# Mutating a nanobody against a Flavobacterium response regulator

The target was a response regulator receiver domain-containing protein from Flavobacterium.

Target sequence: MQTNASILLIEDNLIDQLITTKLLKKTFENFHYHVVNDGKEGMDWLNAINYNSIEHLIILLDIKMPGMDGFEFLNNYDALSEELKNKTEIYMLSSTLDPNDLKKANENTYVKKLFNKPLSVDQFVEIIMH

Starting nanobody, numbered sequentially along the chain: QVQLVESGGGLVQAGGSLRLSCAASRRTSSTYAVAWFRQAPGKEREFVAKIRLLFGPTTYGDSVKGRFTISRDKGKNTVYLQMDSLKPEDTAVYYCAAEQRAYRTDGPELYRYWGQGTQVTVSS

Computed backbone of the complex, before any changes:
């Protein structure tokens, strides 16, 4: 598999941003990391990239954010091109396992899995490498 | 909704080869994995092979490992099963299945979308 994979972390909490990126870089040091502070910045980033230059994109998407939250982001994501989506996997992050959030995540066709924070890198590696 | 269509089945002599195709009609961007299962008369569906659409290893059932190869066309919504060194016991209806969620197990109960199946018959 290519070393050109990119991670877009959409997370409003600065401490959670640092914890998540530090944990992942120890395991996936050759990935490209991009961090944005809310769903709107995530959409801006996706609209600005040349999707022909990316091979694989992993979006780590926090549920609770001010402004555009994780589920609102997913609604806007639905309108993006199929070419970008065919290169993309989305995983949601939550500080709690709220049953309503679990239900909404399970009902969304783009969400591959919801993880509790702090992210378990072992579980994440097992899922994305399986 | 993903609609899956299998093709490439048929009659072949033992030792021969076939290539099955699984074409998806829409929205492959929501698909996490595609798998092949097979069902011989009077038996339960058996896991054959799995491919993850973005990245990750391919997985095979023990009875086909080394003889079957699952792959995909990067530019199309198509997954292939190359079946080599076929044996009469490979005779079955072969189904492709798709799942949108990340699971560790390969049981048929975890796959939401299924094709109609294609018959493979291996004669002695």

All structures and binding effects described here were predicted by a model, and experiments might show something different.

## 1. S30T, R52H and R104N

The first variant combined S30T in CDR1, R52H in CDR2 and R104N in CDR3, and it underperformed the starting design in silico. Two long, positively charged arginines gave way to shorter, largely neutral residues, while position 30 gained a methyl group. Neither nanobody could be placed reliably on the target, so contacts could not explain the result. The starting design remained the baseline.

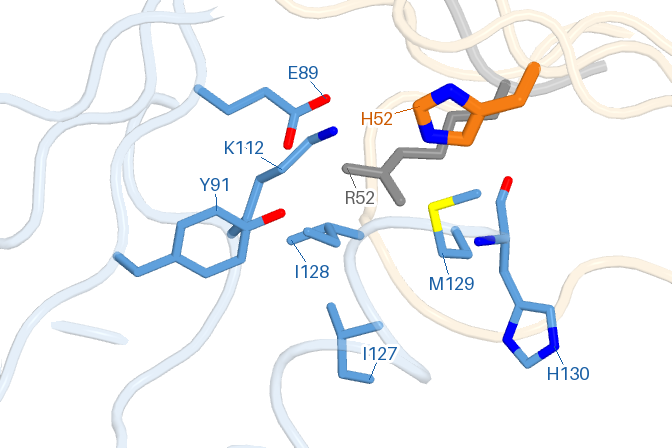
R52H near target E89, I127 and H130, with the old side chain in gray, the new one in orange and target residues in blue. These views use one predicted model apiece and draw its polar contacts as dashes; a bond that most other predictions lack is treated as absent in the text.

## 2. S30N, Y32W and R101P

S30N and Y32W in CDR1, together with R101P in CDR3, were disfavored by the calculation and dropped. Tryptophan needs more room than tyrosine, and replacing arginine with proline removes a charge while restricting the backbone. Either could have mattered, but the binding geometry was still too uncertain to say.

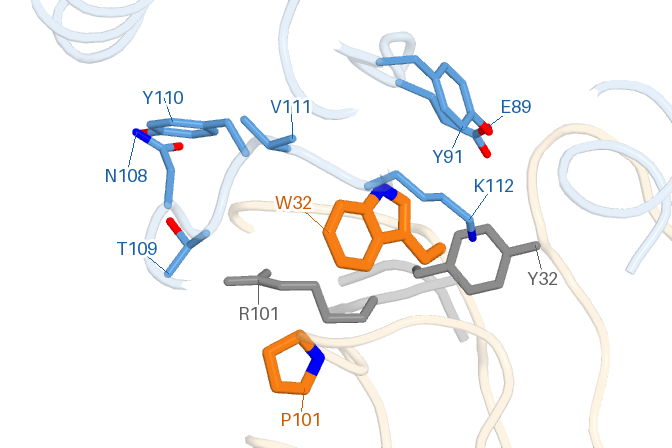
Y32W and R101P with target E89, Y91 and the stretch from N108 to K112.

## 3. F55L and A102P

Pairing F55L in CDR2 with A102P in CDR3 gave a variant that underperformed in silico. Leucine kept position 55 hydrophobic without its aromatic ring, and proline removed the backbone NH at 102. No trustworthy model of the complex emerged to show what either change did, and the baseline stayed the same.

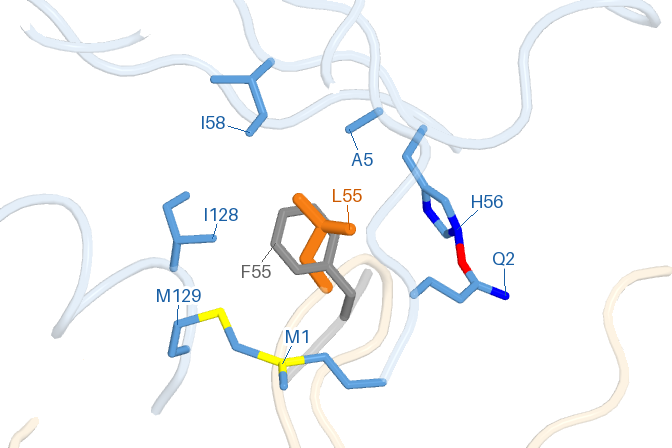
F55L with target residues including H56, I58 and I128.

## 4. R27M, R52L and R101K

R27M, R52L and R101K replaced an arginine in each CDR, a combination that the calculation disfavored. Positions 27 and 52 became hydrophobic, whereas 101 stayed positive. With the nanobody's placement unresolved, the decline could not be traced to any one mutation. None was carried forward.

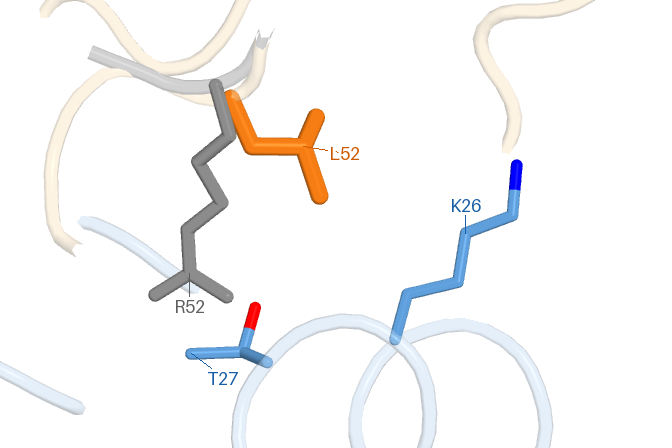
R52L near target K26 and T27, with the old binder superimposed on the new pose.

## 5. P57R

The single CDR2 mutation P57R outperformed the starting design in silico and became the baseline. With proline there had been no dependable binding geometry. With arginine the nanobody took up a defined position, in which R57 lay against target M129 and hydrogen-bonded to its backbone.

Arginine offers hydrogen-bond donors at the end of a long side chain, which plausibly suited the backbone near the target's C-terminal end. Releasing proline's constraint on CDR2 may also have helped.

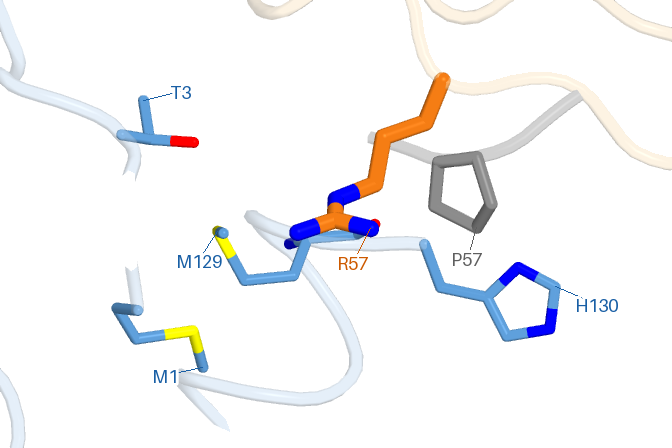
P57R beside target M129 and H130, with M1 and T3 also drawn.

## 6. K50I

K50I, in CDR2, was strongly disfavored by the calculation. Binder K50 had only grazed target H130, yet with isoleucine the complex could no longer be modelled with confidence. So slight a contact did not explain so large an effect. Lysine may have supported the surrounding loops in a way that a branched, nonpolar residue could not, and it was retained.

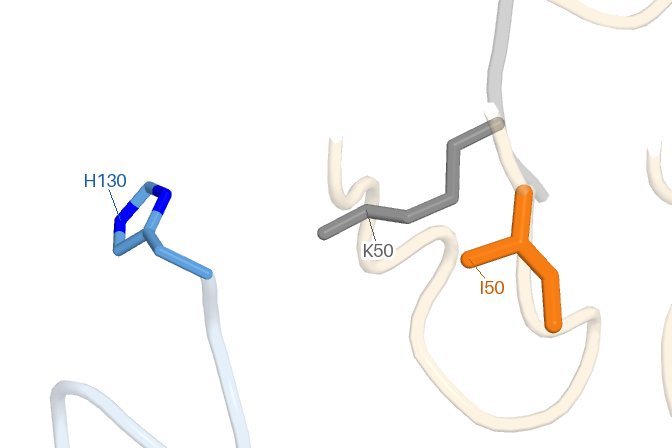
K50I next to target H130.

## 7. S30G

S30G, in CDR1, left the computed outcome essentially unchanged. Serine had rested against target T109 while its backbone hydrogen-bonded to target K112. Glycine kept the bond but lost the packing, and binder F55 also lost contact with target T3. The serine side chain therefore seemed to contribute little, although the baseline kept it.

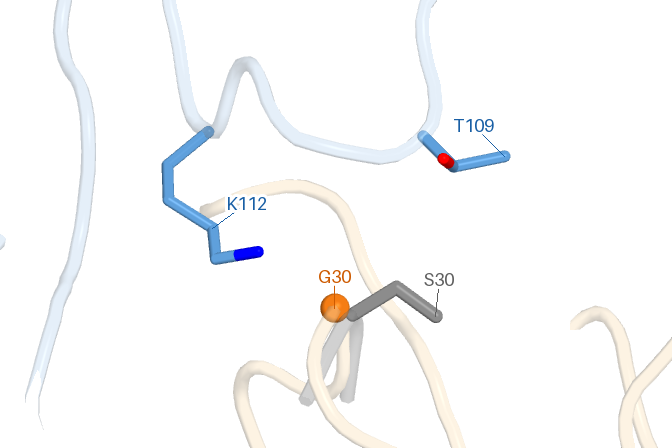
S30G with target T109 and K112.

## 8. L53R

With L53R in CDR2, the nanobody outperformed the baseline in silico by a wide margin. Leucine had made no consistent contact with the target. Arginine hydrogen-bonded to the backbone of target K85, N86 and T88 and packed against N86. Nearby, binder T28 gained a hydrogen bond to target N86, S29 settled against the same residue, and L54 met target K87. Binder Y32 and A102 lost contacts with target I127.

Here a target helix ends and leads into a strand. Helix ends of this kind often expose carbonyl oxygens, which are good partners for arginine. That fit apparently outweighed the nearby positive charge of target K112. L53R joined P57R in the baseline.

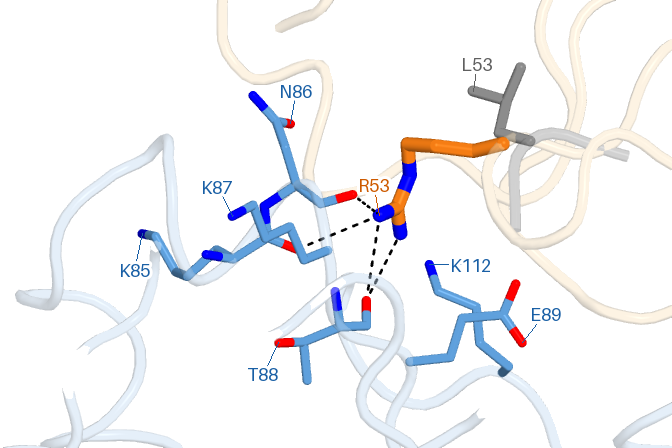
L53R with target K85 through E89 and K112.

## 9. T28L, S30Y and R101N

The variant carrying T28L and S30Y in CDR1 and R101N in CDR3 underperformed badly in silico. L28 lost threonine's hydrogen bond to target N86. N101 still touched target N106, but lacked the bonds that arginine had made to the backbone of target N106, N108 and V111. Y30 kept serine's contacts, added a hydrogen bond to target E82 and packed against K85 and Y110.

The nanobody also shifted. Its S29 lost interactions with target E82, K85 and N86, while Y32 bonded to the backbone of target I127 and L54 reached target I58 and I128. The new contacts seemingly could not compensate for the lost hydrogen bonds, though no single mutation could be blamed. All three were discarded.

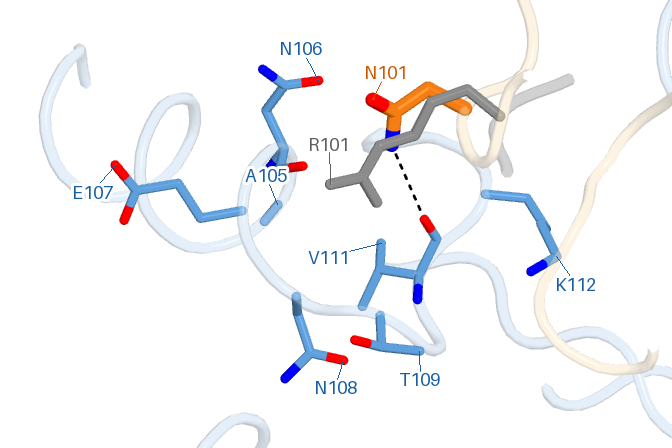
R101N with target residues including N106, N108 and V111.

## 10. R27K and R101N

R27K in CDR1, combined with R101N, was heavily disfavored by the calculation, so the baseline stood. Position 27 only brushed target E82 with either side chain. N101 again lacked arginine's bonds to the target backbone and now simply lay against target K112, while binder R53 stopped packing against target N86.

Both variants containing R101N had thus lost the same bonds, suggesting that asparagine was too short to reach those acceptors. This remained an inference, because R101N was never tested alone.

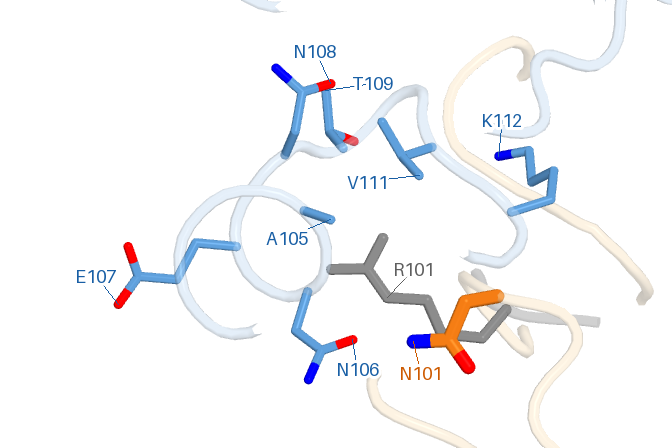
R101N beside target A105 through T109, V111 and K112.

## 11. T31I and R101K

T31I in CDR1 and R101K in CDR3 were together favored by the calculation, and both entered the baseline. Position 31 made only marginal contact with target K112 before and after. K101 preserved arginine's bonds to the backbone of target N106, N108 and V111 and its packing against N106. It added a bond to the backbone of target A105 and contact with K112.

Lysine's compact charged tip may have fitted well among the carbonyls where this target helix gives way to a loop. A contribution from T31I could not be excluded. R101K had also appeared in the disfavored fourth variant, so it did not guarantee improvement in every setting.

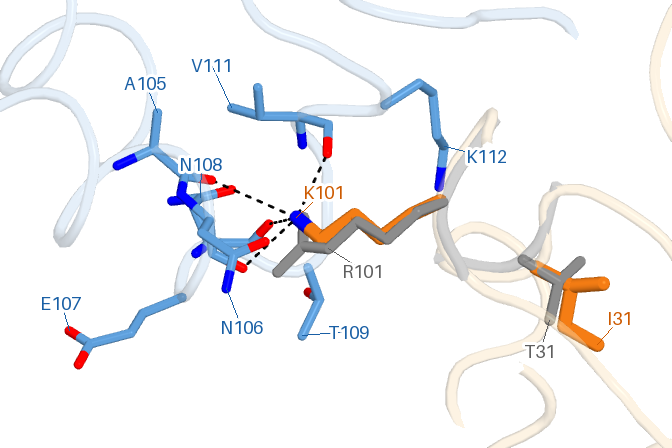
R101K and T31I with target residues including A105, N106, N108, V111 and K112.

## 12. E99A

E99A, in CDR3, underperformed severely in silico and was not kept. Neither glutamate nor alanine touched the target consistently, but contacts changed elsewhere. Binder Q100 lost its backbone hydrogen bond to target K112, R57 its bond to the backbone of target I128, and L54 its packing against target T88. In exchange, binder R52 bonded to the I128 backbone and A102 met target I127.

The effect was probably indirect. A carboxylate among so many positive side chains could have helped organize the binding loops.

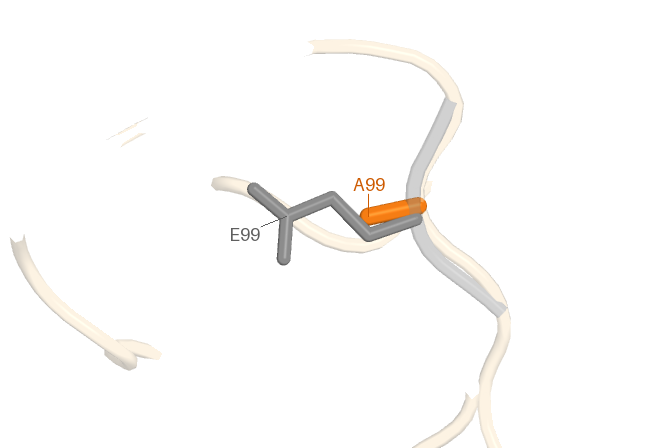
E99A, with no target residue near enough to be drawn.

## 13. Y32F

Y32F removed one hydroxyl from CDR1, and the calculation strongly disfavored it. The ring still lay against target E89 and K112, and both it and binder A102 gained contact with target I127. However, binder T28 lost its hydrogen bond to target N86, R57 its bond to the backbone of target I128, and L54 its contact with target T88.

The hydroxyl had shown no hydrogen bond to the target in the baseline, so local contacts did not account for the penalty. It may have helped position the loops. Tyrosine stayed.

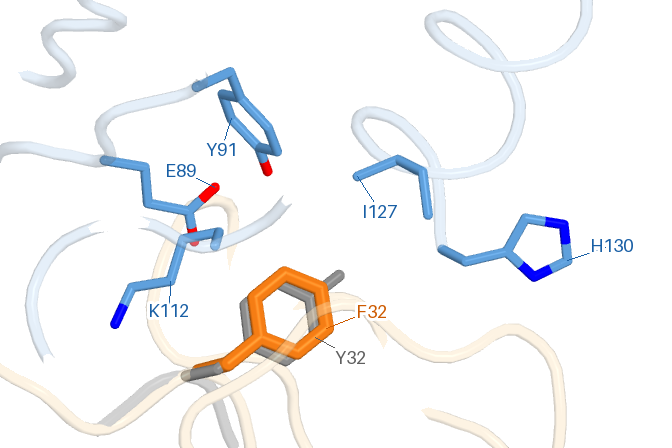
Y32F among target E89, Y91, K112, I127 and H130.

## 14. R112D

R112D reversed a charge in the binder's CDR3 and performed about as well as the baseline in silico. Neither side chain made a lasting target contact, although binder R104 gained packing against target E126. The position appeared to tolerate either charge, and the baseline was left as it was.

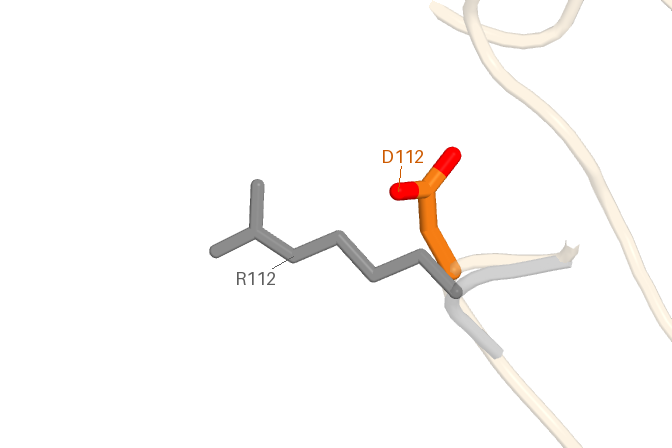
Binder mutation R112D, with no target residue within drawing distance.

## 15. G56D, D106N and R112D

G56D in CDR2, with D106N and R112D in CDR3, outperformed the baseline in silico, and all three were adopted. None of these binder positions engaged the target steadily before or after, so direct contacts offered no explanation.

Because R112D alone had made little difference, the gain presumably involved G56D, D106N or the combination. The charge changes from those two mutations cancelled, making loop shape or the distribution of charge a likelier cause than net charge.

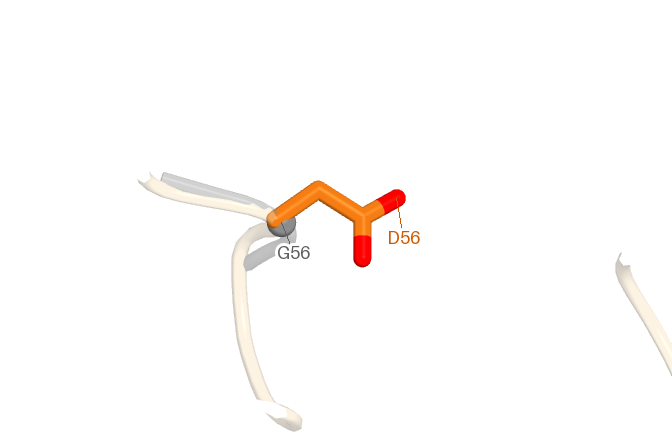
G56D, with no target residue close enough to appear.

## 16. Q100N

Q100N shortened a CDR3 side chain and was neither favored nor disfavored by the calculation. Like glutamine, asparagine rested against target T109 and used its backbone to hydrogen-bond to target K112. Binder R104 lost its packing against target H130 at no evident cost. Either amide seemed adequate, and the baseline retained Q100.

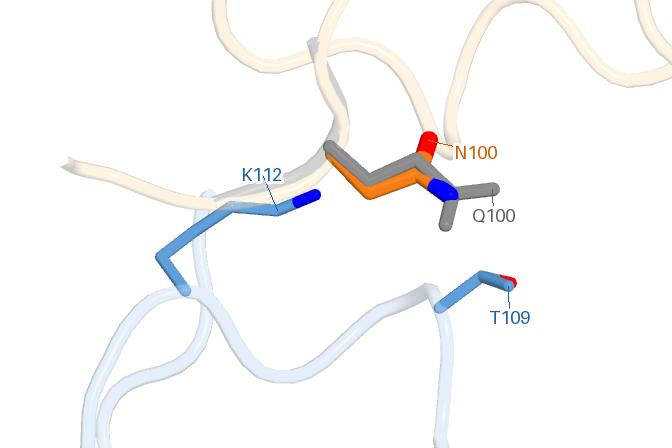
Q100N alongside target T109 and K112.

## The resulting design and what the target wants

The best design was variant 15, which carried T31I, L53R, G56D, P57R, R101K, D106N and R112D. It far outperformed the starting nanobody in silico and had a confidently predicted interface.

Final sequence: QVQLVESGGGLVQAGGSLRLSCAASRRTSSIYAVAWFRQAPGKEREFVAKIRRLFDRTTYGDSVKGRFTISRDKGKNTVYLQMDSLKPEDTAVYYCAAEQKAYRTNGPELYDYWGQGTQVTVSS

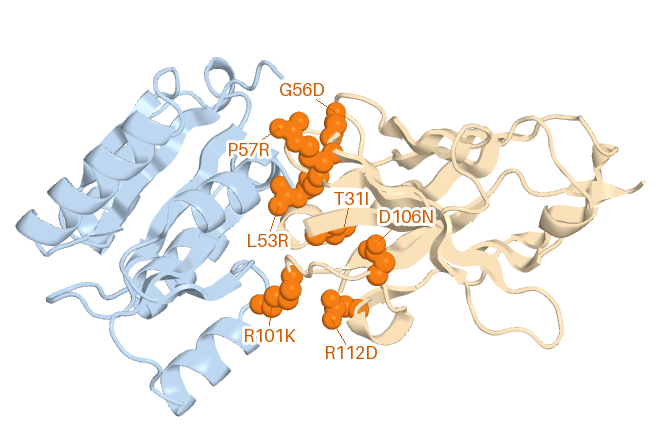
The whole final complex, with the target in pale blue, the binder in pale orange and side chains that differ from the start as orange spheres.

Above all, the predictions favored long, positive side chains that could donate hydrogen bonds to the target's backbone. Binder R53 reached target K85, N86 and T88, R57 reached I128 and M129, and K101 reached A105, N106, N108 and V111. Single mutations supported the two arginines, whereas the case for lysine rested on a paired change.

Other polar contacts surrounded these anchors in the final model. Binder R27 and R52 formed salt bridges with target D78 and E89, respectively. The small hydroxyl residues T28 and S29 bonded to target N86 and E82, and binder R104 bonded to target H130. Target K112 was held by the backbones of binder S30, Q100 and A102, which may explain why positions 30 and 100 tolerated smaller residues. Nonpolar packing came from binder L54 and F55, the latter against target H56, I58 and I128.

The predictions also favored keeping binder K50, E99 and Y32, since K50I, E99A and Y32F were each very costly despite the modest direct role of the groups removed. They argued, less conclusively, against shortening position 101 to asparagine, and against accepting extra packing at the expense of the hydrogen bonds around target N86.